# Fitting a minibinder to a bacterial DNA glycosylase

A surface that mixes greasy side chains with charged ones poses an awkward problem. Covering nonpolar groups is generally favorable, but stripping water from a charge is costly unless a partner compensates. This site on a putative bacterial 3-methyladenine DNA glycosylase is such a mixture, with tyrosines, methionines and an isoleucine lying among lysines, arginines and a glutamate.

Target sequence: MAPRLKPGFFKRDVLEVAPELLGKTLVRRFSDGRIERFTITETEAYRGTEDMACHASKGRTPRTEVMFREGGLIYVYLIYGMYWMLNIVTGFEYHPSAVLIRGIGNITGPGKVGRTLELDKSFYGEELYTSERLWVEDESNGNVMHTTHPRVGIEYAGDPWINKPWRFKIINPGL

Starting minibinder, 65 residues: MSSEELLKLHKQLQEVKDADQLYQKLKAFKNSGNEIERKYFKIVVKFIKEHDYDLPPKIEDLINQ

The two are predicted to dock like this:
Amino acid sequence: MAPRLKPGFFKRDVLEVAPELLGKTLVRRFSDGRIERFTITETEAYRGTEDMACHASKGRTPRTEVMFREGGLIYVYLIYGMYWMLNIVTGFEYHPSAVLIRGIGNITGPGKVGRTLELDKSFYGEELYTSERLWVEDESNGNVMHTTHPRVGIEYAGDPWINKPWRFKIINPGL
Amino acid sequence: MSSEELLKLHKQLQEVKDADQLYQKLKAFKNSGNEIERKYFKIVVKFIKEHDYDLPPKIEDLINQ
Repeated sequence: MAPRLKPGFFKRDVLEVAPELLGKTLVRRFSDGRIERFTITETEAYRGTEDMACHASKGRTPRTEVMFREGGLIYVYLIYGMYWMLNIVTGFEYHPSAVLIRGIGNITGPGKVGRTLELDKSFYGEELYTSERLWVEDESNGNVMHTTHPRVGIEYAGDPWINKPWRFKIINPGL
Repeated sequence: MSSEELLKLHKQLQEVKDADQLYQKLKAFKNSGNEIERKYFKIVVKFIKEHDYDLPPKIEDLINQ
């Protein structure tokens, strides 16, 4: 069993954390005791109040409050009334940023990620380092290469945010 | 400006509570006389397809027409 990523890993610039999460193991312990492990394969970075695609650009609200806390917290939100989106808060207190987990194992799509992990509102604000049900392990299986891409579906953010290459996709998930 | 109008529509869509409300909103945008609402529908379709969501059949049919 690999050790958990320490809180300090997440207390960095989201543009460092998001690609470095690729190839790490996301671990889910379900209420029936079943444990599933998934390689993180695609991430997306949302960086600060200046990022018009980031929820924090609207300031500190009940929904975004967790983003203003220290990195390493789970931020889930419900989209379309149907899908829980998994984000990990990064950075330091009052410097809101987060990584959206878009792919795990052979599962692509952030809505499918949330459903596969059986997420709900109760995960909001939970700390990855101490969680009994969702954490990230420090995977040691070698080099992880990735490609960068614009983020998906953020045209409302306008220039220059729509073209920032802040989506990261693993090239070599088996190694 | 166009981004500002799209942001207002994005906020409206974020307030839907279930699949039926989502369907009605998307249908209204698709069939709208307002060009900005039709543009927003196309943006949402691209977003949904690139996020690979599991959708109720009626919504899946709507976005794949």

All structures and outcomes here came from computed predictions, not from measurements. Each trial mutated the best design so far, called the parent. Residues belong to the binder unless identified as the target's.

## Trial 1: His10Tyr/Ile48Trp

His10, in helix 1, rested against target Tyr156, while Ile48, in helix 3, grazed target Tyr80. The pair of mutations was predicted to be harmful. No reliable binding arrangement emerged, so crowding by the larger rings is only a guess.

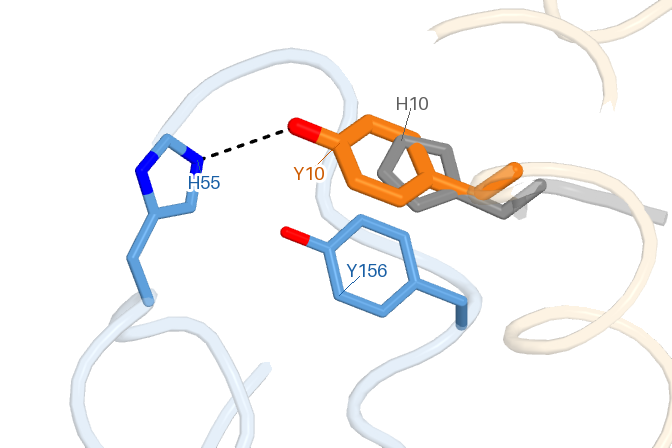
His10Tyr near target His55 and Tyr156, with the old side chain gray, the new one orange and target residues blue. Dashes in these pictures mark polar contacts in a single prediction; only those that persist from model to model count as bonds in the text.

## Trial 2: Lys46Glu/Glu50Asp

In helix 3, Lys46 formed a salt bridge with target Glu155, and Glu50 leaned on target Val152. Predicted binding stayed about the same. Glu46 found no lasting partner and Asp50 scarcely reached the valine, suggesting that neither original contact was essential.

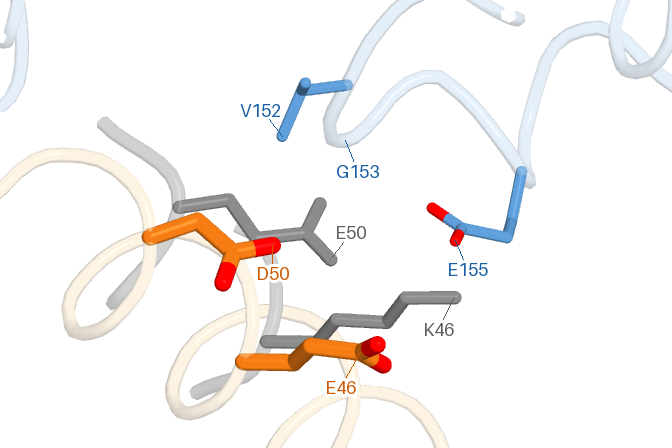
Lys46Glu and Glu50Asp with target Val152, Gly153 and Glu155.

## Trial 3: Lys11Arg/Leu13Ile/Asp52Glu

Lys11 and Leu13, in helix 1, lay against target Lys58 and Tyr80 respectively, while loop residue Asp52 paired with target Lys112. These mutations were predicted to be harmless, with no gain. Arg11 still placed positive charge beside positive charge, and Ile13 kept the tyrosine contact. Glu52 lost the salt bridge, apparently at little cost.

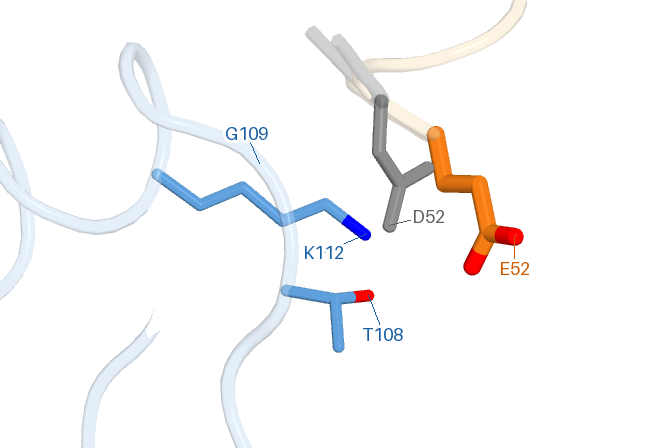
Asp52Glu with target Thr108, Gly109 and Lys112.

## Trial 4: Lys11Leu/Asp18Glu

Lys11 sat beside the like-charged target Lys58, and loop residue Asp18 skimmed target Tyr80 and Gly81. By the score, the variant was level with the parent. Leu11 kept the packing without the charge, and Glu18 remained peripheral. Removing the apparent repulsion was not enough in this combination.

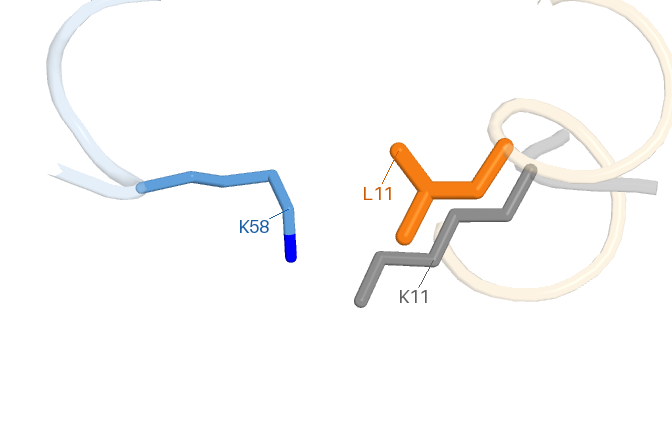
Lys11Leu beside target Lys58.

## Trial 5: Lys11Glu/Asp54Asn

Lys11 faced target Lys58, while loop residue Asp54 made a salt bridge to target Arg115 and a backbone hydrogen bond to target Tyr83. Little change in affinity was expected. Glu11 gained a salt bridge to the lysine, but Asn54 lost both polar links and simply lay against the arginine. Gain and loss may have cancelled.

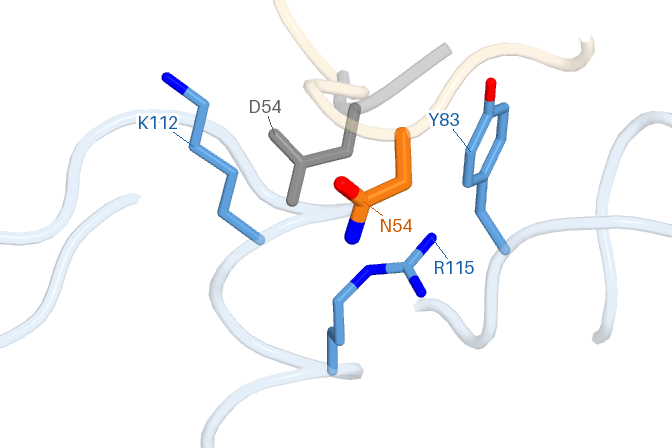
Asp54Asn with target Tyr83, Lys112 and Arg115.

## Trial 6: Lys11Phe/Leu55Ala

Lys11, the neighbor of target Lys58, changed along with Leu55, a loop residue that brushed target Tyr83. The result was neither a better nor a poorer predicted binder. Phe11 lay against the lysine and Ala55 stayed marginal. New contacts elsewhere, including Leu22 on target Mes82's side chain, may have offset the loss of Asp54's backbone hydrogen bond.

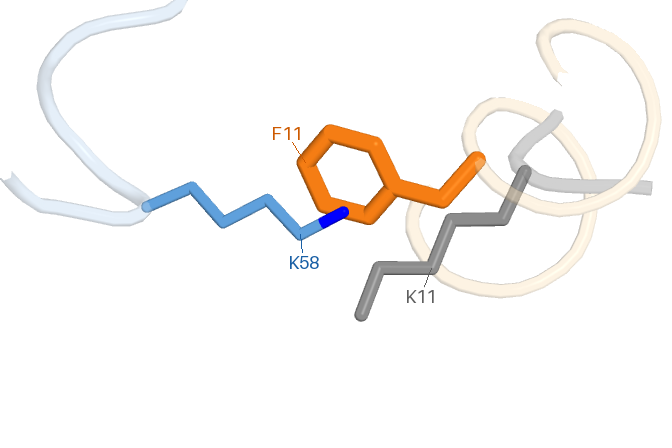
Lys11Phe beside target Lys58.

## Trial 7: Leu6Phe/Ala19Leu/Ile43Leu

Leu6, Ala19 and Ile43, in helices 1, 2 and 3, touched target Tyr156, Met82 and Glu155 respectively. This variant was inferior by the score. It could not be placed on the target with confidence. Added bulk at position 6 or 19 might have spoiled the fit, but no single mutation can be blamed.

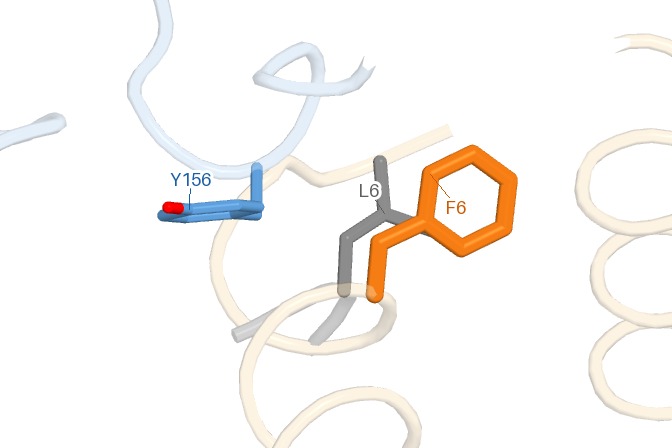
Leu6Phe beside target Tyr156.

## Trial 8: Ile48Leu/Asp52Ala

Ile48 only just reached target Tyr80, and Asp52 held its salt bridge to target Lys112. Replacing both was predicted to be harmless but no help. Leu48 settled on target Tyr80 and Ala52 on target Tyr83, while Phe47 lost contact with target Ile79, Val152 and Gly153. The binder seems to have traded one patch of packing for another.

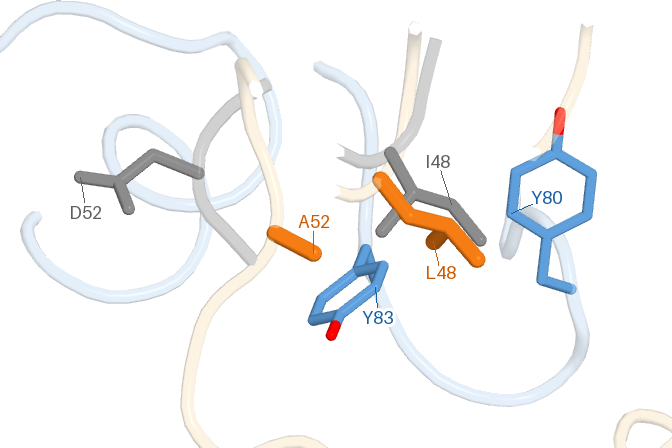
Ile48Leu and Asp52Ala with target Tyr80 and Tyr83, the old binder overlaid on the new pose.

## Trial 9: Asn34Asp/His51Glu

Loop residue Asn34 had no consistent target contact. His51, in helix 3, hydrogen-bonded to target Arg102 and touched target Pro110 and Val152. Together the mutations were expected to enhance affinity, and this design replaced the starting sequence as the parent.

Glu51 formed a salt bridge with the arginine while staying against the valine. A carboxylate complements arginine in both charge and hydrogen bonding, which a mostly neutral histidine cannot do. That is the likelier explanation, since Asp34 still had no partner, though the mutations were not tested separately.

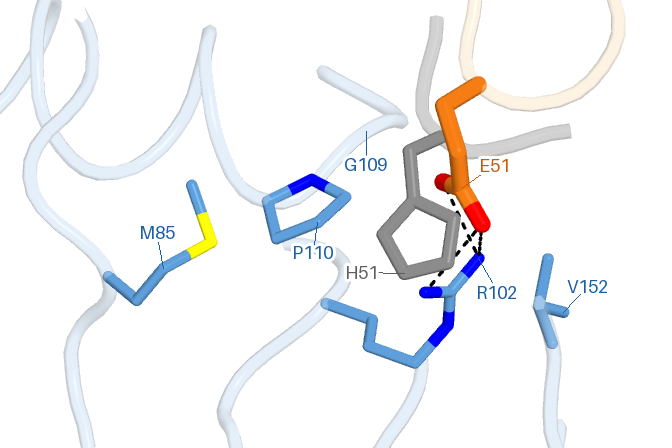
His51Glu with target Met85, Arg102, Gly109, Pro110 and Val152.

## Trial 10: Ser3Tyr/Asp54Trp

Ser3, in helix 1, lightly touched target Tyr156 and Gly158. Asp54 paired with target Arg115 and made a backbone hydrogen bond to target Tyr83. A poorer predicted binder resulted. Tyr3 met the glycine, while Trp54 kept the backbone bond and spread across target Tyr83, Gly111, Lys112 and Arg115, without the salt bridge. Asn54 had lost that bridge in a neutral trial, so bulk beside uncompensated positive charges may have added to the cost.

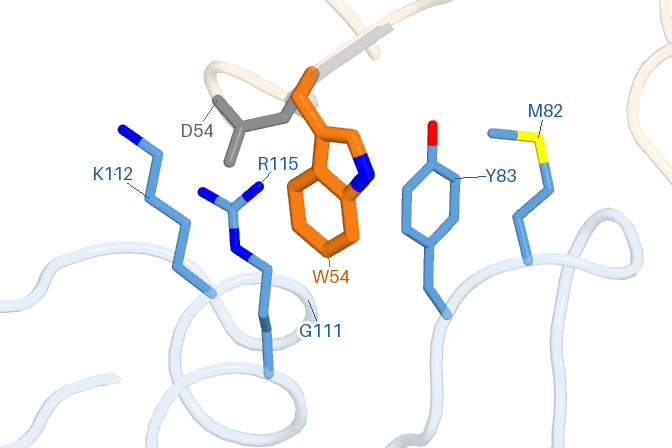
Asp54Trp with target Met82, Tyr83, Gly111, Lys112 and Arg115.

## Trial 11: Lys11Glu/Asp52Leu

Lys11 still adjoined target Lys58, and Asp52 still bridged to target Lys112. The combination was superior by the score, and both mutations were carried forward.

Leu52 gave up the bridge to nestle against target Ile79, Tyr80 and Tyr83, and the backbone hydrogen bond to target Tyr83 passed from Asp54 to Tyr53. Glu11 removed the like-charge pairing. Earlier trials that removed it brought no net gain, so covering the nonpolar patch with leucine plausibly mattered, although its effect was not isolated.

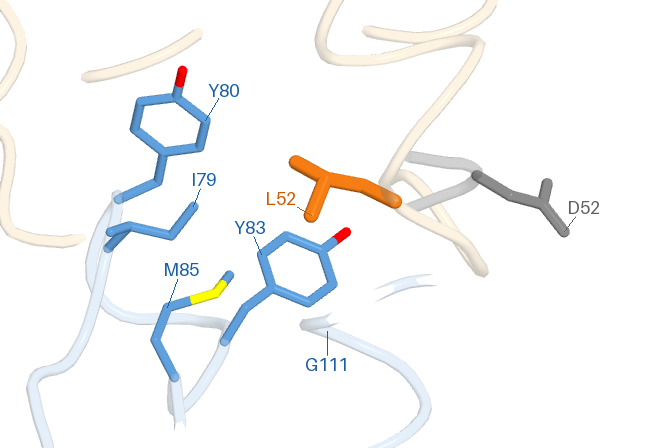
Asp52Leu with target Ile79, Tyr80, Tyr83, Met85 and Gly111, the old binder overlaid on the new pose.

## Trial 12: Lys17His/Asp18Tyr/Leu52Glu

Loop residues Lys17 and Asp18 hovered at the edge of target Tyr80 and Gly81, while Leu52 covered target Ile79, Tyr80 and Tyr83. These changes were expected to reduce affinity sharply. His17 and Tyr18 stayed peripheral, but Glu52 left the patch for a salt bridge with target Lys112, and Tyr53 lost its backbone hydrogen bond. An ion pair was probably a poor substitute for leucine's packing.

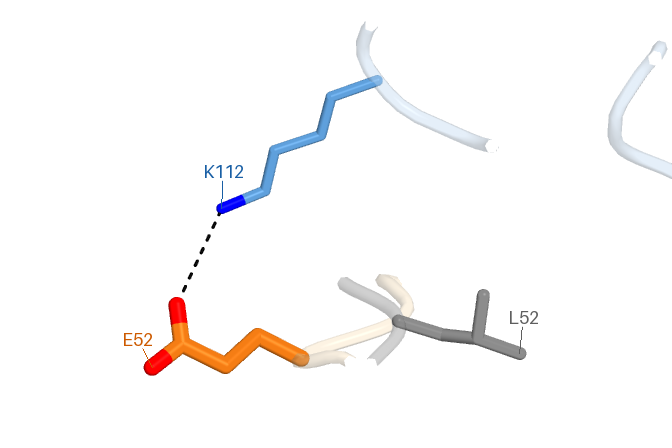
Leu52Glu with target Lys112, the old binder overlaid on the new pose.

## Trial 13: Glu11Asp/Lys17Arg/Val44Phe

Glu11 lay against target Lys58, while Lys17 and helix 3's Val44 both grazed target Tyr80. The set was predicted to be harmful. Asp11 made a salt bridge to the lysine, and Arg17 remained marginal. Phe44 pressed on the tyrosine, but Leu13 and Ile48 lost their hold on it, and Phe47 left target Ile79. The new ring may have displaced well-fitted neighbors.

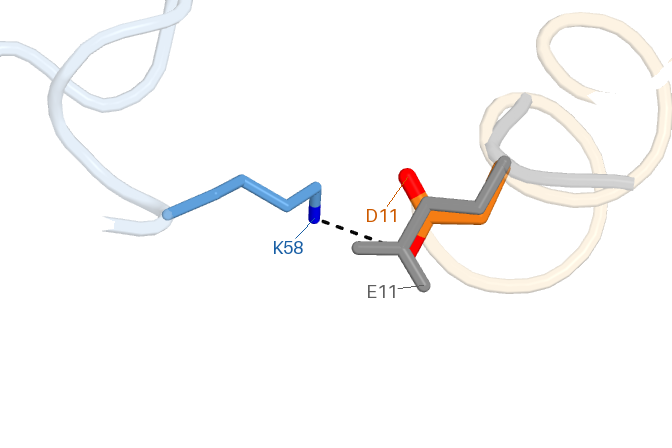
Glu11Asp beside target Lys58.

## Trial 14: Gln14Met/Ile43Met/Tyr53Pro

Gln14, in helix 1, faintly contacted target Arg63, and Ile43 rested on target Glu155. Loop residue Tyr53 lay across target Tyr83, Gly111, Lys112 and Arg115, with a backbone hydrogen bond to the first. The variant was a better predicted binder and became the parent.

Met14 reached target Ile79, and Met43 kept the glutamate contact. Pro53 let go of the arginine but preserved the rest, including the hydrogen bond. Methionine may have extended the nonpolar cover, and proline may have stiffened the loop, but their shares cannot be separated.

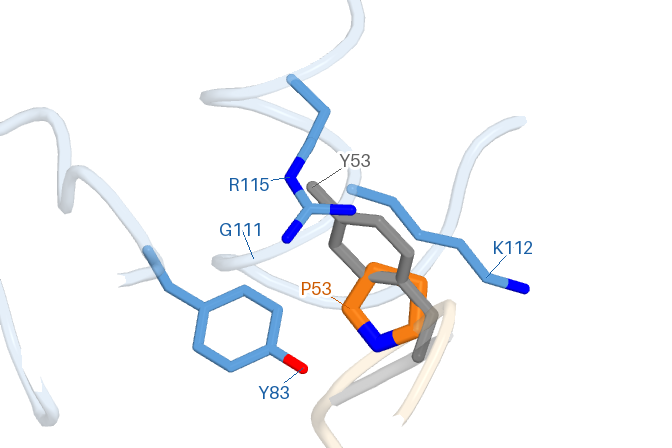
Tyr53Pro with target Tyr83, Gly111, Lys112 and Arg115.

## Trial 15: Leu7Ile/Ile48Met

Leu7, in helix 1, sat against target Tyr156, and Ile48 against target Tyr80. Expected affinity was essentially unchanged. Both contacts survived, and Ile7 also reached target Met52 and Ala157. Phe47 slipped off target Val152, perhaps offsetting that gain.

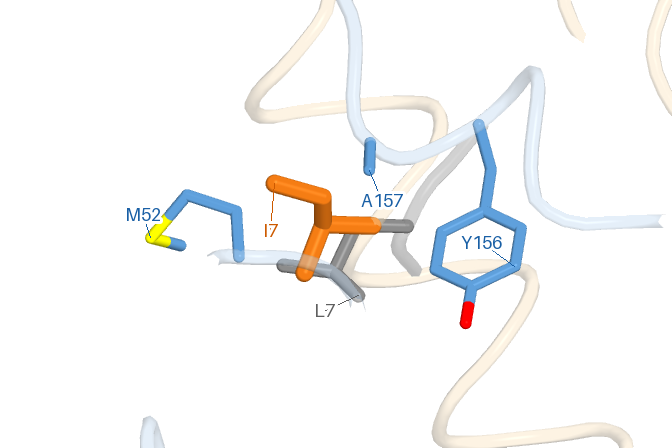
Leu7Ile with target Met52, Tyr156 and Ala157.

## Trial 16: Leu7Ile/Glu60Lys

Leu7 touched target Tyr156, whereas Glu60, in helix 4, had no regular partner on the target. The pair was predicted to be harmless, and the parent stayed. Ile7 added target Met52, and Lys60 remained unengaged. As in the previous trial, His10 gained a hydrogen bond to target Tyr156 while Phe47 lost target Val152, suggesting an even exchange.

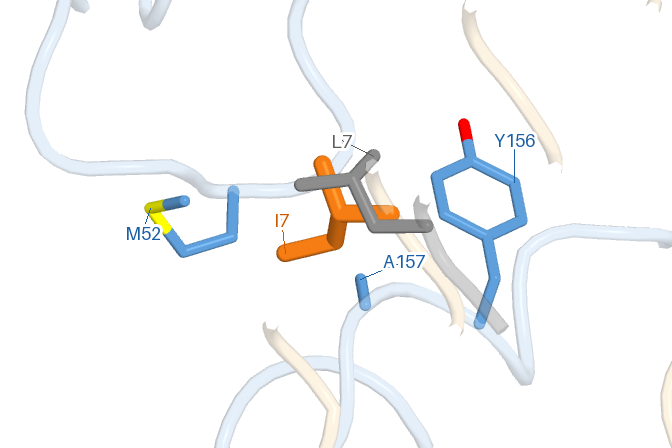
Leu7Ile near target Met52, Tyr156 and Ala157.

## What this target wants from a binder

The best design came from trial 14 and carried Lys11Glu/Gln14Met/Asn34Asp/Ile43Met/His51Glu/Asp52Leu/Tyr53Pro. It was far superior to the start by the score, with a confidently modelled interface.

Final sequence: MSSEELLKLHEQLMEVKDADQLYQKLKAFKNSGDEIERKYFKMVVKFIKEELPDLPPKIEDLINQ

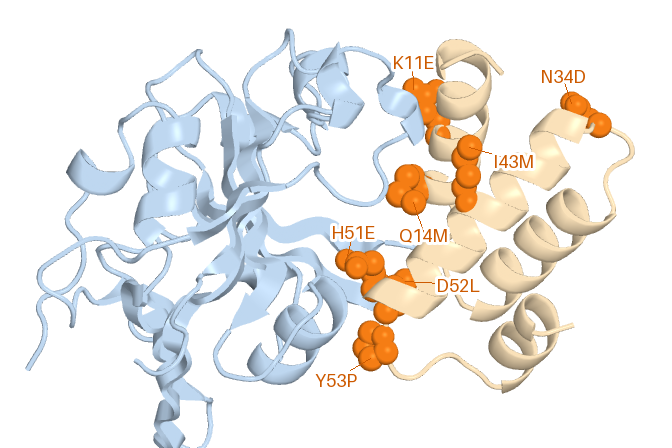
The final complex, with the target pale blue, the binder pale orange and side chains that differ from the start as orange spheres.

The predictions favor a nonpolar cover over target Ile79, Tyr80 and Tyr83, supplied by Leu13, Met14, Val16, Leu22, Phe47, Ile48 and Leu52. Beside it, Pro53 holds a backbone hydrogen bond to target Tyr83, and Pro56 meets target Met82. Leu6, Leu7, His10 and Met43 form a second patch around target Glu155 and Tyr156.

They also favor acidic side chains facing particular positive charges: Glu51 for target Arg102, Asp54 for target Arg115 and Glu11 for target Lys58. At position 52, however, they prefer leucine on the nonpolar patch to an acid paired with target Lys112.

Since mutations came in groups, the warnings are tentative. Every variant that introduced a larger aromatic at position 3, 6, 10, 18, 44, 48 or 54 fared worse, although phenylalanine was tolerated at 11. On balance, the predictions favor aliphatic packing and matched charges, and discourage extra bulk where the surfaces already meet.